# Substitutions in a minibinder against a pyridine nucleotide-disulfide oxidoreductase

A proline, its ring exposed in a short loop between a helix and a strand, marks this site on a pyridine nucleotide-disulfide oxidoreductase from Eubacteriales. The binder was an 85-residue minibinder. All structures and outcomes here came from computation, not from an assay.

Target sequence: MIDQNGISQESPLLDEKTRETIRGVFQKLGRDVTLKAALDVKEPKSAEMASFLKGIAALGARVHLELYGADEAAAQLKEFMDIKRLPVTGLFTGGTFTGAAFHGVPGGKEINSFVLGIYNAAGPGQELSKGAVKKIGKIRRPVHLKICVSLACHHCPGVVIACQRIAMLNPAVTAEMYDGGLYPDLVDAYHIERVPALIVNDRDVFLGPRGIEDLAQLCIDAR

Starting binder: GRRLMVYMLLVPKDLNLEDVDVKEAKERAVPGEFEEEELKEFLKYGKVLGVLPAIDEDEPNGDVTLILYKLNGKPWLLIVRALPQ

Each trial altered the best binder so far, called the incumbent, and was compared with it. Substitutions always refer to the binder.

## Trial 1: E38P/K70H

Glu38, in the binder's second helix, formed a salt bridge with target Arg140, and Lys70, in its fourth strand, formed another with target Glu79. Under E38P/K70H, the predicted interface became weaker. Neither new residue held a steady contact, although binder Pro31 reached target Val133. Lost charge pairing or a proline straining the helix could explain the result. The starting design remained the incumbent.

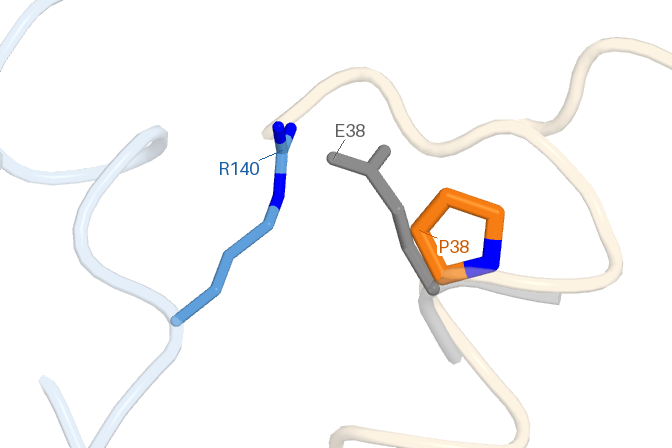
E38P beside target Arg140, with the old side chain gray, the new one orange and the target blue. The close-ups each come from a single predicted structure, whose polar contacts are dashed; the text follows the consensus of the predictions, so the two can differ.

## Trial 2: E38Y/K74V

Glu38 paired with target Arg140. Lys74, in the fifth strand, lay against target Phe97 and Pro171 and hydrogen-bonded to the backbone of Ala167, Asn170 and Val173. What E38Y/K74V did to predicted binding was weaken it greatly. Tyr38 rested on Arg140, and Val74 on target Phe80 and Phe97, but neither kept the old polar bonds. Binder residues 8, 70 and 72 also lost contacts. Nonpolar packing apparently compensated poorly, though the blame could not be divided. The pair was dropped.

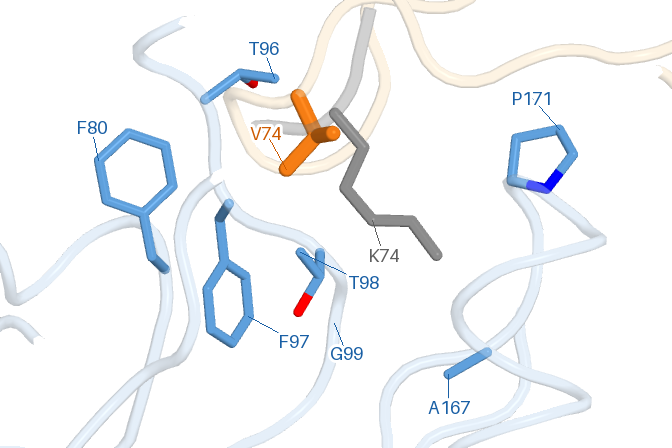
K74V among target residues including Phe80, Phe97 and Pro171.

## Trial 3: V11M/Y45N

Val11, in a loop, made a backbone hydrogen bond to target Thr96, while Tyr45, in the second helix, covered target Arg141 and Pro142. The computed outcome for V11M/Y45N, relative to the incumbent, was a loss. Met11 kept the backbone bond. Asn45 touched Pro142 and bonded to the Arg140 backbone but left Arg141. Binder Lys13 and Pro31 gained contacts, while Lys70, Asn72 and Lys74 each lost a polar one. No single cause stood out, and neither substitution was kept.

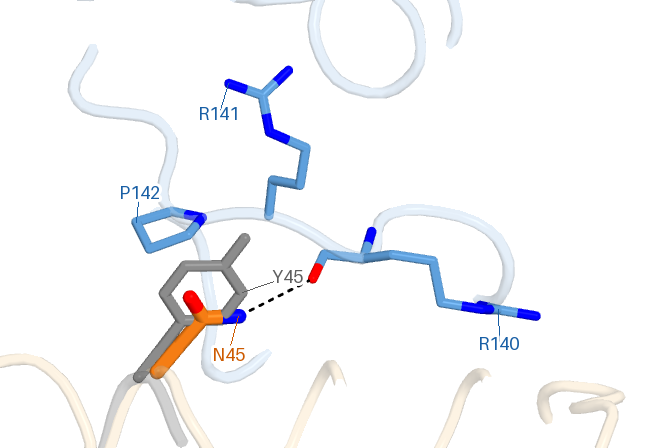
Y45N with target Arg140, Arg141 and Pro142.

## Trial 4: L71F

Leu71, in the fourth strand, sat against target Pro171 and Ala172. Against the incumbent, L71F likely lost on predicted binding, and by a wide margin. Phe71 kept both contacts and added target Pro142, so the contacts alone did not explain the loss. The rigid ring may have been too bulky for the space. Leucine stayed.

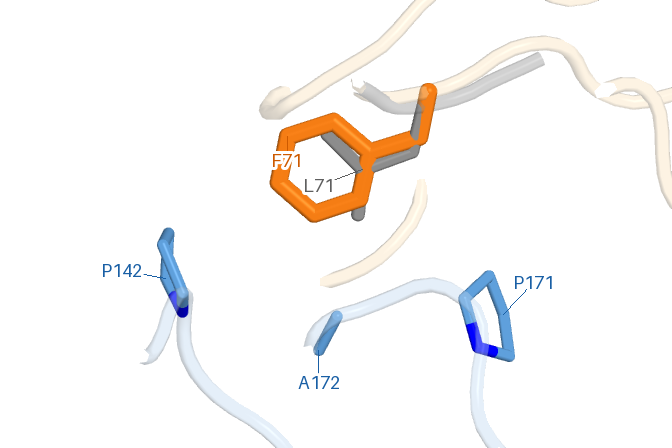
L71F with target Pro142, Pro171 and Ala172.

## Trial 5: K74N

Lys74 reached past target Phe97 and Pro171 to the backbone of Ala167, Asn170 and Val173. With K74N, modelled binding improved. The shorter Asn74 lay against target Thr96 and Phe97 and bonded to the Phe97 backbone. Binder Pro12 and Lys13 engaged target Gly94, while the Lys70 salt bridge and the bond from Asn72 to target Ala172 disappeared. A closer fit along the target's Gly94–Phe97 loop probably outweighed those losses. This variant became the incumbent.

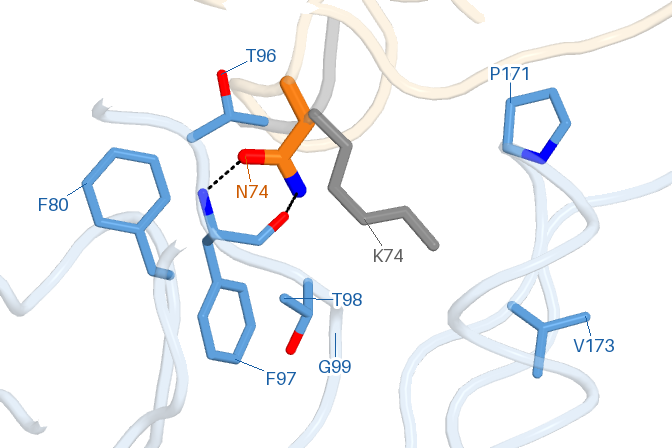
K74N among target residues including Thr96, Phe97 and Pro171.

## Trial 6: E33A

Glu33, in the second strand, hydrogen-bonded through its backbone to target Arg140. In models of the complex, the E33A variant bound about as favorably as the incumbent. Ala33 made the same bond, which needs no particular side chain, so the carboxylate seemed dispensable. The incumbent was unchanged.

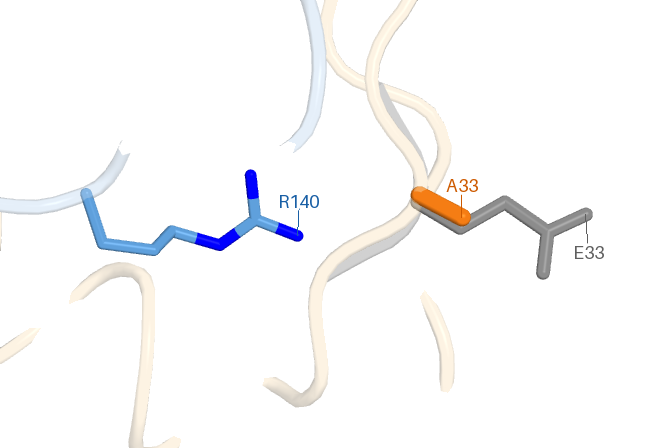
E33A beside target Arg140.

## Trial 7: N72L

Asn72, in the loop between the fourth and fifth strands, touched target Thr174. Under N72L, the interface was predicted to weaken. Leu72 leaned on target Ala172 instead. A small polar residue may have suited both the turn and the neighboring threonine better, and asparagine was retained.

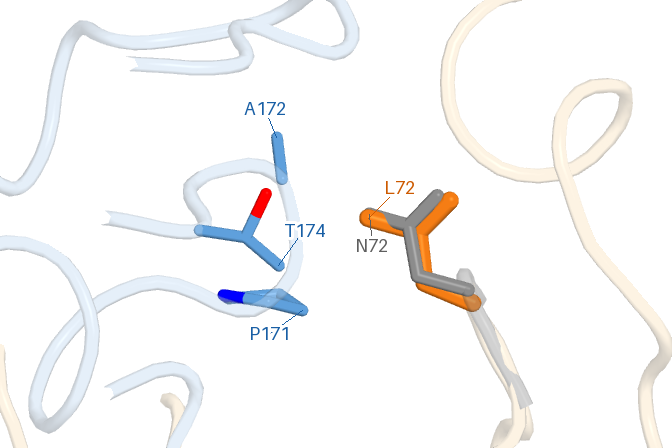
N72L with target Pro171, Ala172 and Thr174.

## Trial 8: F42L

Phe42, in the second helix, packed against both Arg140 and Pro171 of the target. The computed effect of F42L on binding was to weaken it sharply. Leu42 only grazed Arg140 and no longer reached Pro171, although binder Glu38 added packing against Arg140. The broad aromatic ring probably bridged the two target loops in a way that leucine could not. Phenylalanine stayed.

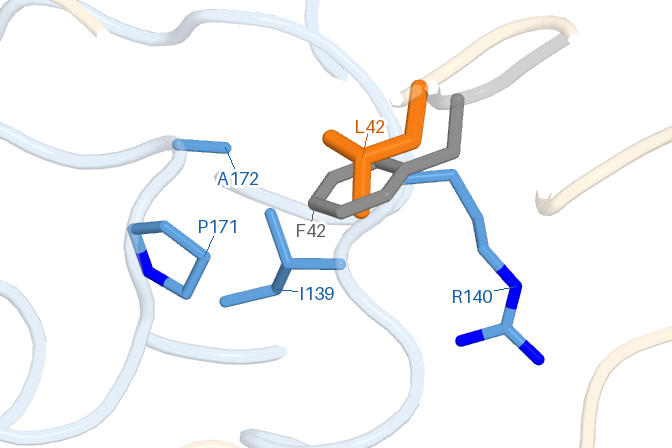
F42L with target Ile139, Arg140, Pro171 and Ala172.

## Trial 9: P75F/W76F

In the fifth strand, Pro75 touched target Thr96, and Trp76 lay over target Leu169, Asn170 and Pro171. The predicted outcome for P75F/W76F was a gain over the incumbent. Phe75 kept the packing and added a backbone hydrogen bond to Thr96, plausibly because it has the amide hydrogen that proline lacks. Phe76 covered the same residues as tryptophan.

Elsewhere, binder Met8 reached Asn170, Tyr69 reached Pro171 and the Lys70 salt bridge returned, while Val11 and Asn74 lost their hydrogen bonds to the target. Neither substitution could be credited alone, and both entered the new incumbent.

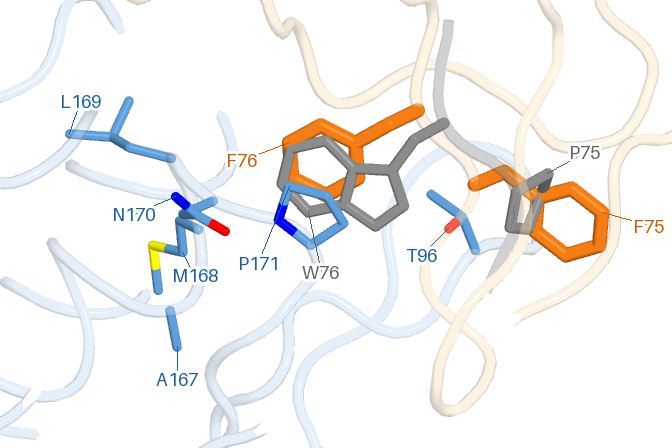
P75F/W76F with target residues including Thr96, Leu169, Asn170 and Pro171.

## Trial 10: M8I

Met8, in the first strand, touched target Gly137, Asn170 and Pro171. Compared with the incumbent, M8I was a likely loser on computed binding. Ile8 kept only Pro171, and binder Leu71 slipped off target Ala172. The shorter, branched side chain apparently lacked methionine's flexible reach, and it was not adopted.

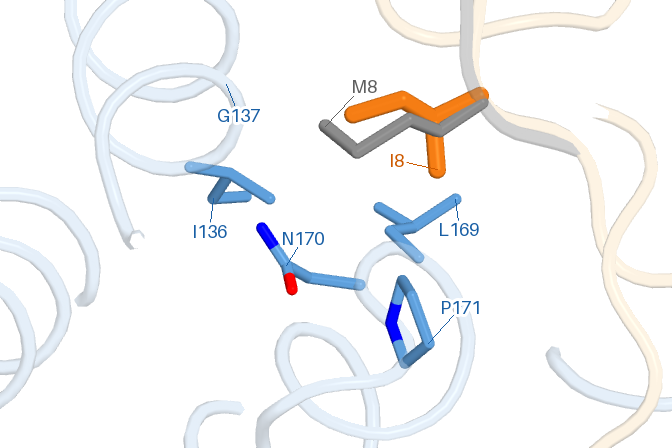
M8I among target residues including Gly137, Asn170 and Pro171.

## Trial 11: Y45R

Tyr45 rested on target Arg141 and Pro142. With Y45R, predicted binding weakened severely. The variant could not be placed reliably on the target, so its contacts were unknown. Repulsion from target Arg140 and Arg141 was a plausible cause. Tyrosine remained.

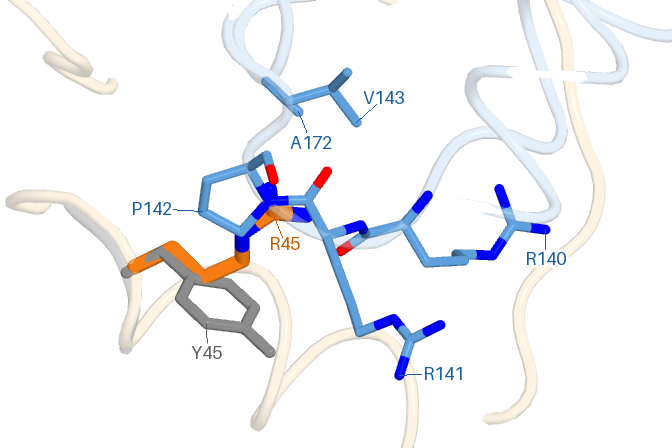
Y45R, laid onto the earlier design's pose, near target Arg140, Arg141 and Pro142.

## Trial 12: K70V

Lys70 formed a salt bridge with target Glu79. In the modelled complex, the K70V variant bound roughly as well as the incumbent. Val70 had no lasting contact, and binder Leu71 and Asn72 lost packing too. The bridge, which had come and gone in earlier trials, seemed to contribute little, though the contacts did not show why the other losses were tolerated. The incumbent stood.

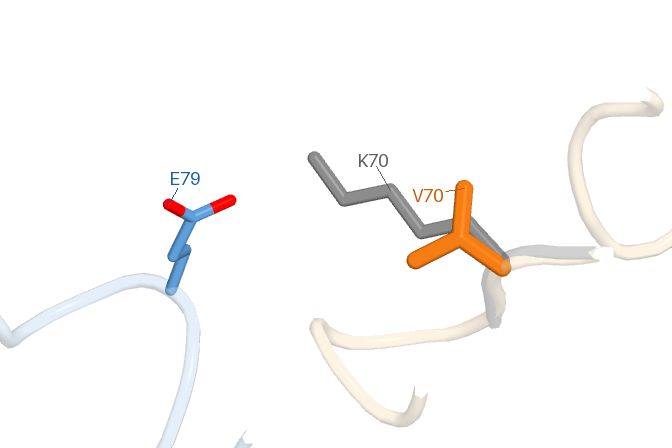
K70V and target Glu79.

## Trial 13: R28I/P31Y

Arg28, in the binder's first helix, lay near the like charge of target Arg31. The binder's Pro31, in the second strand, touched target Val133. Under R28I/P31Y, the computed interface grew weaker. Ile28 made no steady contact, Tyr31 stayed on Val133, and binder Val30 joined it there. These contacts offered no explanation, though replacing proline may have disturbed the local backbone. Both substitutions were discarded.

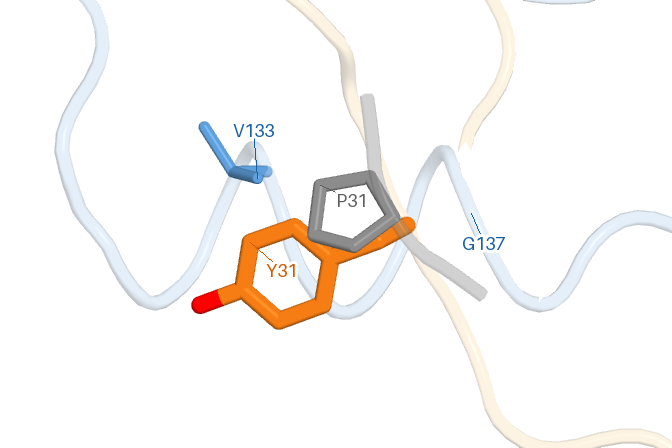
P31Y with target Val133 and Gly137.

## Trial 14: E33A/N74K

Glu33 held its backbone bond to target Arg140. Asn74 by now only brushed the target, around Thr96–Gly99, Ala167, Pro171 and Val173. What E33A/N74K did to predicted binding was strengthen it. Ala33 kept the backbone bond. Lys74 packed along target Phe97, Thr98, Gly99 and Pro171 and bonded to the backbone of Ala167, Asn170, Pro171 and Val173. Binder Asn72 gained a bond to the Pro171 backbone, while Met8 left Asn170 and Gly73 lost a bond to Thr96.

E33A alone had tied in an earlier background, which pointed to lysine without proving its role. Asparagine had prevailed beside Pro75 and Trp76, but lost its hydrogen bond when they were replaced, so the better residue at 74 probably depended on its neighbors. Both substitutions were carried forward.

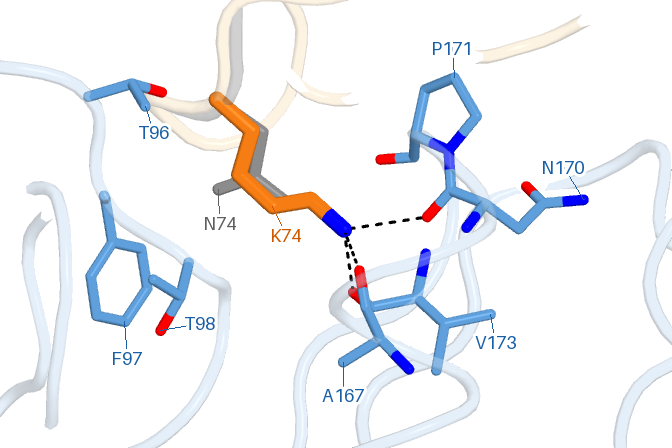
N74K among target residues including Phe97, Ala167, Asn170, Pro171 and Val173.

## Trial 15: R3K/R28E

Arg3, in the first strand, had no steady target contact, and Arg28 remained near target Arg31. The expected binding outcome for R3K/R28E was a wash. Lys3 also stayed clear of the target, and Glu28 only skimmed Arg31. The charges were perhaps too exposed to solvent for their reversal to matter. Neither substitution was kept.

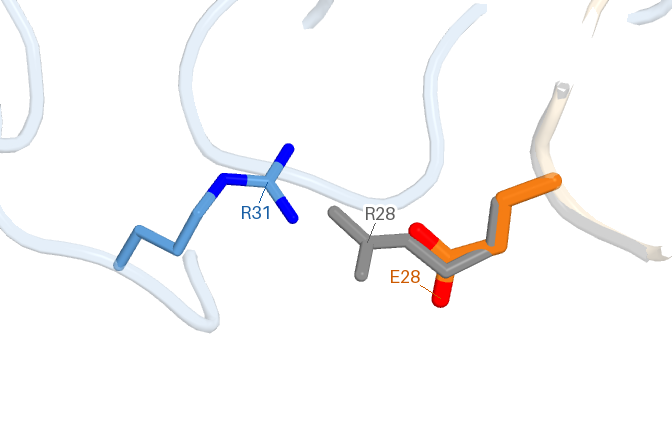
R28E near target Arg31.

## Trial 16: Y45T/F75Y

Tyr45 covered target Arg141 and Pro142, while Phe75 packed against target Thr96 and bonded to it through the backbone. Against the incumbent, Y45T/F75Y likely tied on predicted binding. Tyr75 preserved both interactions, Thr45 kept Pro142 alone, and binder Glu38 added packing on target Arg140. An aromatic ring at 45 therefore seemed optional, unless the two substitutions offset each other. The incumbent was retained.

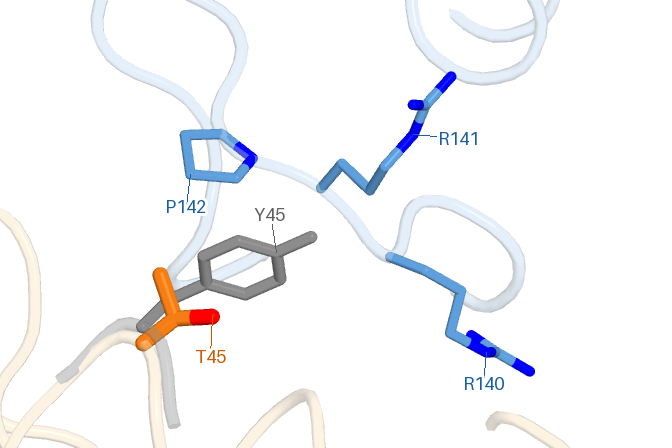
Y45T with target Arg140, Arg141 and Pro142.

## The final design

The best design came from trial 14. It differed from the start by E33A/P75F/W76F, position 74 having returned to lysine. Its interface was modelled with confidence, and it was predicted to bind far better than the starting design.

Final binder: GRRLMVYMLLVPKDLNLEDVDVKEAKERAVPGAFEEEELKEFLKYGKVLGVLPAIDEDEPNGDVTLILYKLNGKFFLLIVRALPQ

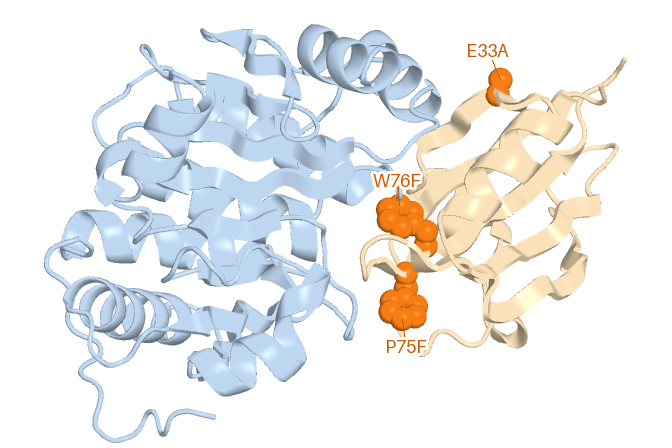
The final complex, with the target pale blue, the binder pale orange and the side chains that differ from the start as orange spheres.

## What this target wants from a binder

The predictions favored a largely nonpolar cluster around target Pro171: a flexible methionine at binder position 8, an aromatic ring at 42 that also reached target Arg140, leucine at 71, and phenylalanine at 76, introduced together with Phe75. Polar contacts bordered this cluster. Asn72 and, in the final setting, Lys74 bonded to exposed target backbone, an aromatic residue at 75 offered a backbone bond to target Thr96, and Glu38 paired with target Arg140.

Positions 33 and 70 appeared tolerant, as did 3 and 28 under the paired substitution tried. The predictions argued most strongly against leucine at 42, phenylalanine at 71, a positive charge at 45 beside the target's arginines, and giving up the polar bonds of 38 and 74 together. They also disfavored isoleucine at 8 and leucine at 72.